User: How can a small helical binder cover a patch of greasy side chains while accommodating the charges around it? My target is a TssQ family T6SS-associated lipoprotein from Pseudomonas.
Target sequence: MKTLHFLSTSLLIGLVALASGCGSHPDAPPAPPANDTQAHAESTFGEGLRLYEAGHYYLAEEQFLSPSLWAGDTQVQLKALKYLAFSYCVTERPIQCRFSFDRALQIDPTFHLGTAEASHPLWGPVFVSAARR
Starting minibinder: DVEAEIEEVERQLKALRDWAKMYLEYMEDLLERAEDDPEAQEEYQEQKEDIREEMRRQRRRLERRLRRLRRAAA

Structure prediction before any mutation:
Amino acid sequence: MKTLHFLSTSLLIGLVALASGCGSHPDAPPAPPANDTQAHAESTFGEGLRLYEAGHYYLAEEQFLSPSLWAGDTQVQLKALKYLAFSYCVTERPIQCRFSFDRALQIDPTFHLGTAEASHPLWGPVFVSAARR
Amino acid sequence: DVEAEIEEVERQLKALRDWAKMYLEYMEDLLERAEDDPEAQEEYQEQKEDIREEMRRQRRRLERRLRRLRRAAA
């Protein structure tokens, strides 16, 4: 009777972004203007979504975990966590799937799936379990 | 293409290692915050052990696939 209980503590999303190891900063092109940070986050999410819809779930995961996405606002972060959970659940990674939903609910306790999404046999039950907490 | 599949499985193994590293760091933070709470410590250690077992199962599945692909490419 082992239950995977992810006890909530504060935001690890910032730690994930720092720890991802995708930060290369050698003599890179000039940093974009500060107001471009959200545009870059949305662009990274868009590429992740394109890969997800093409069935390239591991490549999509790389985009959704990218530091440039996690520098964006809460809405893009929640969308990334949703599609991370979907990607994990459809690639036989249920603990990663559950953890992604747990993180989304920590950021926004009102986070929910759309009606069609909630009925999916792989991630629907995982989300219901995460939301009970 | 067997070589492309090998590269994909190697990507999947890297993703698994990276996720495990992030999760273990998260669990260490929980354990540190709960240093004065033995019941929470025991629960977090059990969760960590359950995750390690699942990660081993996922890794072994990928490693078996990689061995099959490498034999097919030889």

Advisor: Every structure here is computed, and every binding verdict rests on a prediction, with nothing measured. Initially, the binder's first helix lays W19, M22, Y23 and Y26 against target F99, and Q12 and A15 against target Y58. Its second helix covers target I95 and hydrogen-bonds through Q58 to target Q96.

User: What does W19F/M22F/M55L do to the binder?

Advisor: It gives a better predicted binder and becomes the current lead. In a shifted pose, F19 trades target I95 for Y88, keeping Q96 and F99. F22 reaches beyond target F99 to L65, W70 and R103, while L55, on the second helix, leaves target I95 and only grazes Q96. Binder K14 now pairs with target E62, and L30 meets target Q106. Broader aromatic packing plausibly helps, though no swap is isolated.

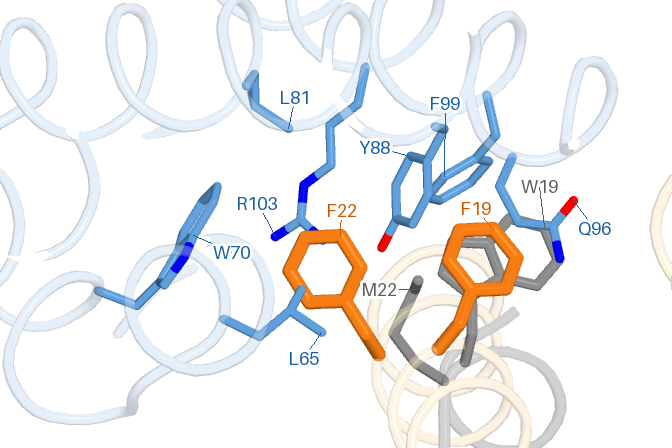
W19F/M22F near target L65, W70, Y88 and F99, with old side chains gray, new ones orange and target residues blue. Only one of the repeated predictions is pictured each time, with dashes for its possible hydrogen bonds; the discussion ignores those that don't recur across predictions.

User: How does R11M/K14Y/I51V compare with the current lead?

Advisor: Predicted binding is much weaker. The binder docks differently, with M11 at target T37 and A71, whereas R11 lay against target Y58. Y14 loses the salt bridge to target E62, and V51 has no steady partner.

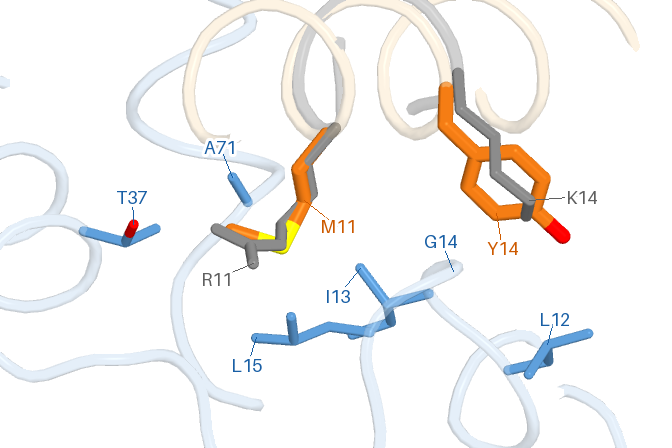
R11M/K14Y near target T37 and A71, with the old binder overlaid on the new pose.

User: And A15S/Y26N/R33K?

Advisor: This candidate comes out level in the prediction, so the lead stays. S15 adds hydrogen bonds to target E61 and R93. N26 keeps the packing and hydrogen-bonds to target R103, which also pairs with binder D29. K33 brings a like charge near that arginine, perhaps offsetting the gains.

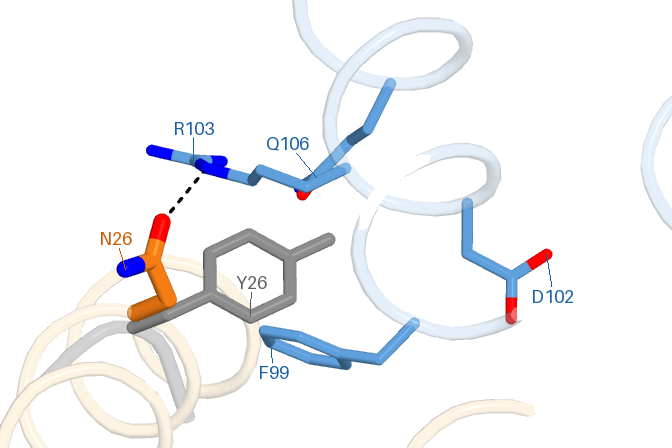
Y26N beside target F99, R103 and Q106.

User: What about R11L/F22L/Y26F?

Advisor: It is a far poorer predicted binder. L11 still meets target Y58 and F26 adds target Q106, but L22 retains only target L65. Leucine may be unable to span the surface the ring covered.

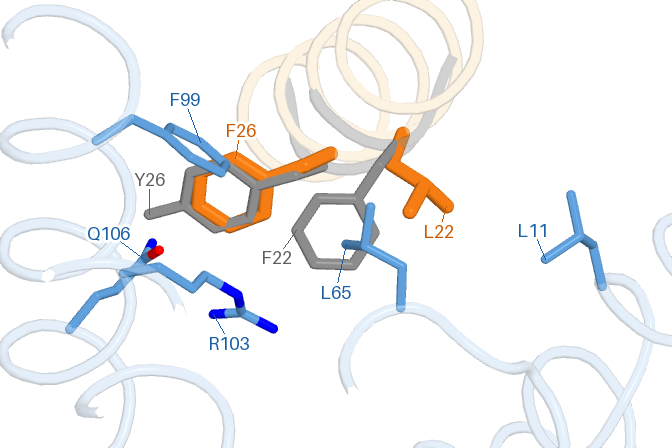
F22L/Y26F near target L65, F99 and R103, with the old binder overlaid on the new pose.

User: How does E25R/Y26W/L55P fare?

Advisor: It comes out behind in the prediction. The pose shifts, and W26 leaves target F99, reaching W70 and I107 and hydrogen-bonding to Q106. Neither R25 nor P55 makes steady contact, and proline may strain the second helix.

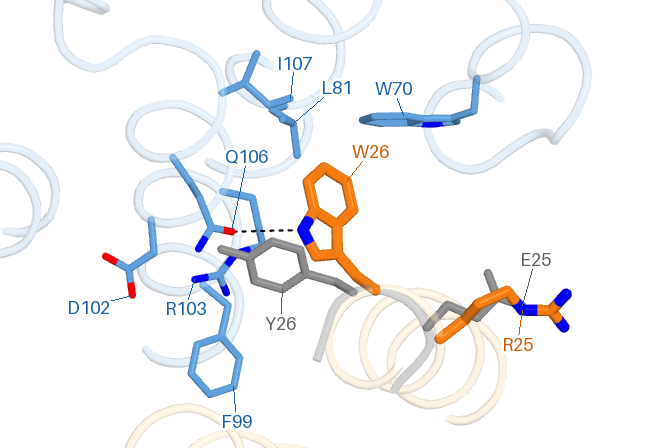
E25R/Y26W with target W70, F99, Q106 and I107.

User: What happens with F19L/F22W/E25Y?

Advisor: Expect a much weaker binder. No reliable pose emerges, so contacts cannot explain it. Shrinking one central side chain while enlarging another may spoil the fit around target F99.

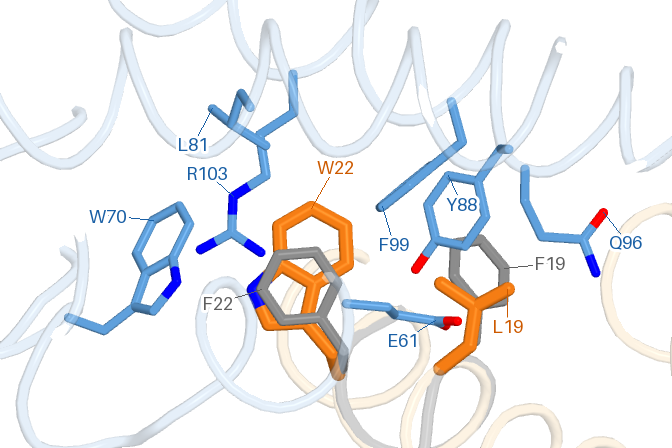
F19L/F22W overlaid on the earlier pose, near target W70, Y88 and F99.

User: And Y26F/D29A/Q58A?

Advisor: Predicted binding is far weaker. F26 trades target F99 for Q106, and A58 cannot make glutamine's hydrogen bond to target Q96. Either loss could matter; position 29 has no steady partner before or after.

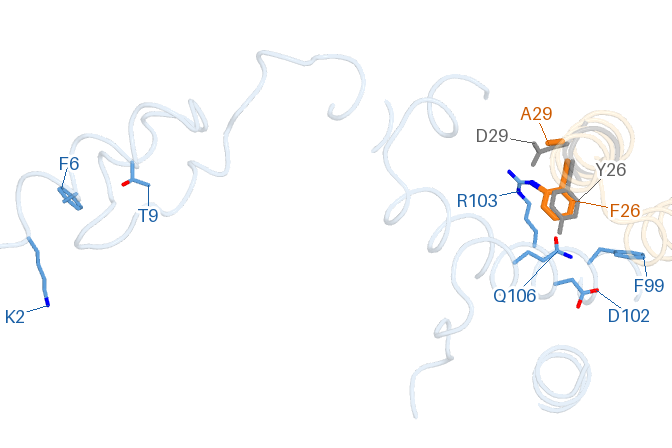
Y26F/D29A near target F99, R103 and Q106.

User: What does Q12N/F22V/L30F give?

Advisor: A much poorer predicted binder. Short V22 keeps only target F99, suggesting too little reach. The pose shifts: F30 moves from target Q106 to L4, and although N12 stays on target Y58, binder R11 and A15 leave it.

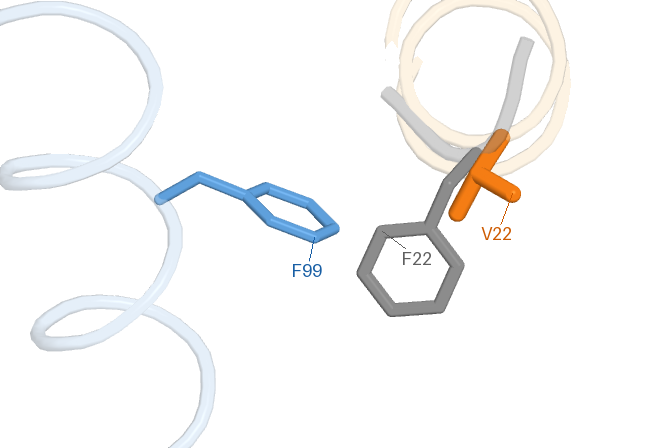
F22V beside target F99, with the old binder overlaid on the new pose.

User: How about K14E/D29S/R33E?

Advisor: It falls far behind in the prediction. E14 loses the salt bridge to target E62 and might be repelled by it. S29 and E33, like their predecessors, have no steady partners, but a pose shift takes binder R11 off target Y58 and L30 off target Q106.

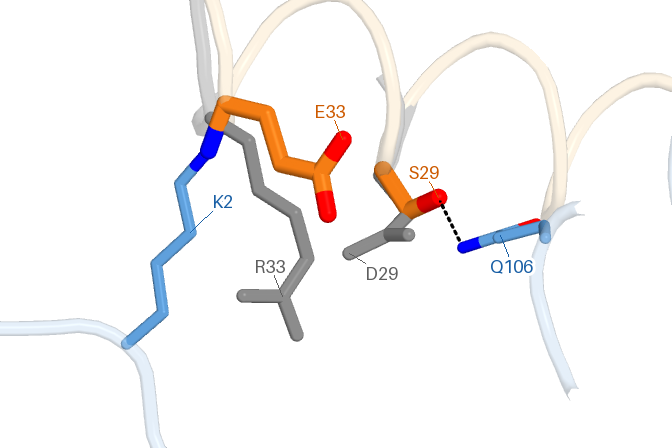
D29S/R33E with target K2 and Q106, the old binder overlaid on the new pose.

User: And F22G/Y26R/L30A?

Advisor: This is expected to be a far weaker binder, and its placement is uncertain. Glycine and alanine remove packing surface, while R26 could put positive charge beside target R103.

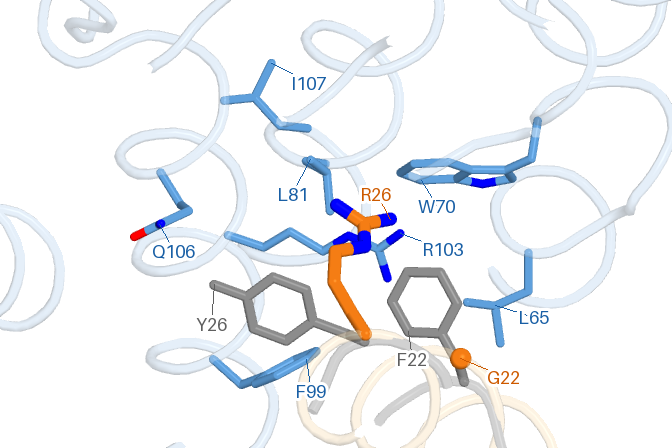
F22G/Y26R overlaid on the earlier pose, near target W70, F99 and R103.

User: What about L30K/R33L/E54L?

Advisor: Predicted binding is much weaker, with no dependable pose to interpret. In the lead, L30 rests on target Q106 and E54 on target I95. Leucine at 54 might seem to suit that isoleucine, but this combination offers no support.

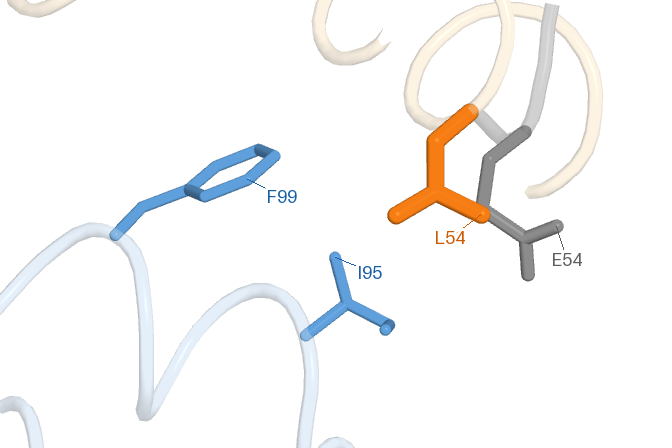
E54L near target I95 and F99.

User: How does F22Y/D29E/E54K do?

Advisor: Predicted binding is about unchanged, and the lead stands. In a different pose, Y22 gives up target L65 and W70 but contacts F99, R103 and Q106. K54 leaves target I95 to pair with E61, near the like charge of R93. E29 finds no steady partner.

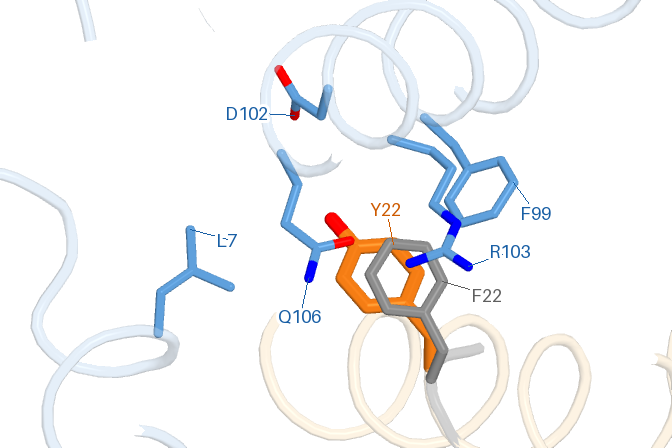
F22Y near target F99, R103 and Q106, with the old binder overlaid on the new pose.

User: And R11D/K14R/Y26V?

Advisor: It comes out ahead in the prediction and becomes the current lead. V26 still packs against target F99 and R103. As the pose shifts, binder M27 reaches target F99, and D29 forms a salt bridge with target R103, which F22 releases. The smaller valine may allow this seating. D11 and R14 lose their positions' contacts with target Y58 and E62, so those appear dispensable here.

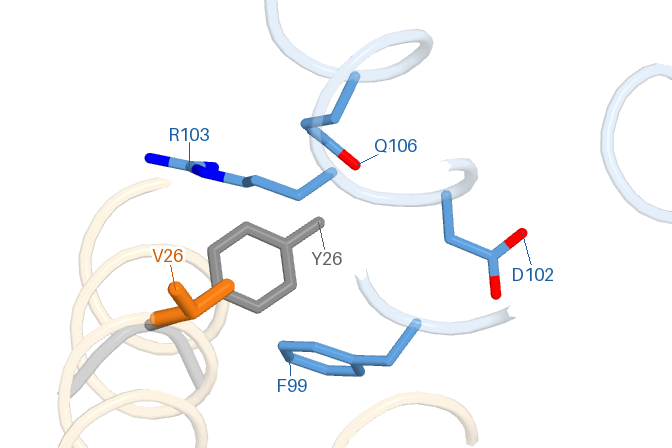
Y26V beside target F99 and R103.

User: What does F22M/L30K/L55M do?

Advisor: It makes a far poorer predicted binder. M22 merely brushes target L81, L84 and R103, losing the ring's packing, and K30 leaves target Q106 to graze D102. M55 settles against target Q96, but the shifted pose breaks binder D29's salt bridge.

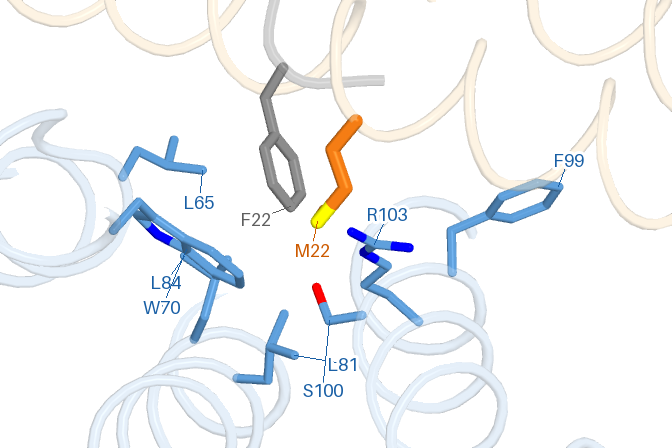
F22M among target L65, W70, L81, L84 and F99.

User: How about Q12N/L30F/E54V?

Advisor: The prediction puts it well behind, without a trustworthy pose. All the replaced residues touched the target, at Y58, Q106 and I95 respectively, so the cause is unresolved.

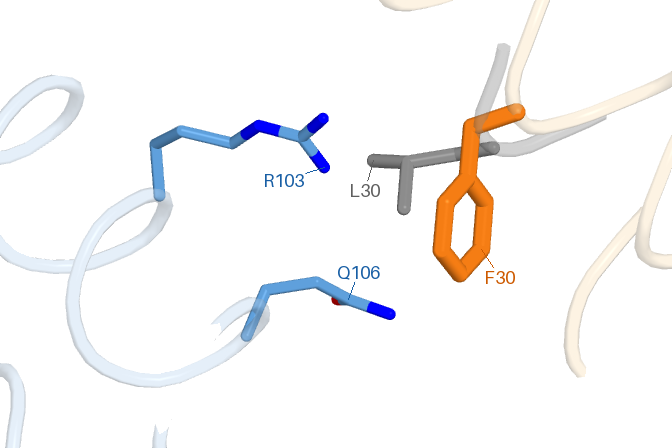
L30F overlaid on the earlier pose, near target R103 and Q106.

User: And E3L/Q12H/V26Y?

Advisor: Predicted binding is much weaker. L3 makes no steady contact, and H12 stays on target Y58. Y26 adds target Q106, but binder M27 loses target F99 and D29 loses target R103. That fits tyrosine obstructing the lead's seating, although the other swaps may contribute.

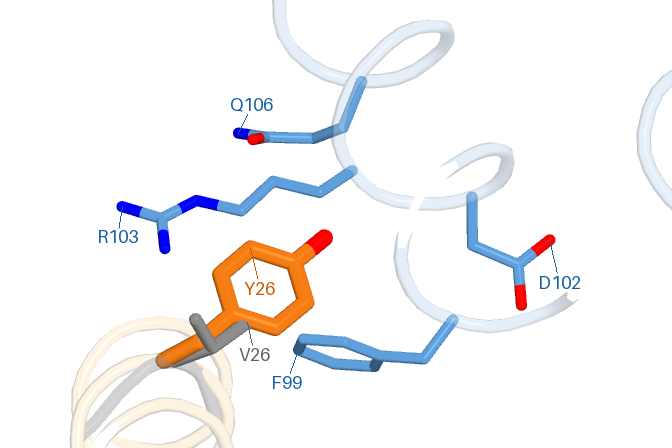
V26Y near target F99, R103 and Q106, with the old binder overlaid on the new pose.

User: Which design is best overall?

Advisor: The one combining W19F/M22F/M55L with R11D/K14R/Y26V. It is expected to be a far stronger binder than the start, and its interface is confidently modelled.
Final sequence: DVEAEIEEVEDQLRALRDFAKFYLEVMEDLLERAEDDPEAQEEYQEQKEDIREELRRQRRRLERRLRRLRRAAA

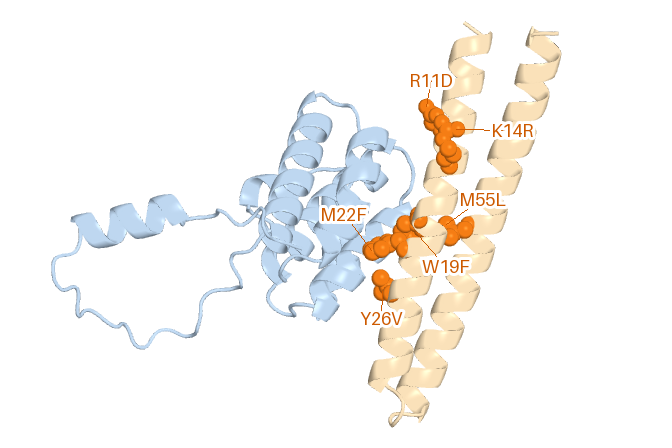
The final complex, with the target pale blue, the binder pale orange and side chains that differ from the start as orange spheres.

User: What does this target want from a binder?

Advisor: The predictions favor surrounding target F99 with binder F19, F22, Y23, V26, M27 and I51. Phenylalanine at 19 also reaches target Y88, and at 22 it reaches target L65 and W70. Tyrosine at 22 is tolerated in another pose, while candidates with smaller residues or tryptophan there fall behind. Position 26 seems to suit a compact side chain, leaving binder D29 able to pair with target R103.

At the edges, the predictions favor keeping binder Q12 and A15 on target Y58, L30 on target Q106, E54 on target I95, and Q58 hydrogen-bonded to target Q96. They discourage replacing Q12 or L30, phenylalanine or tryptophan at 26, greasy residues at 54, and proline within a helix. Because the swaps come in groups, each preference remains an inference.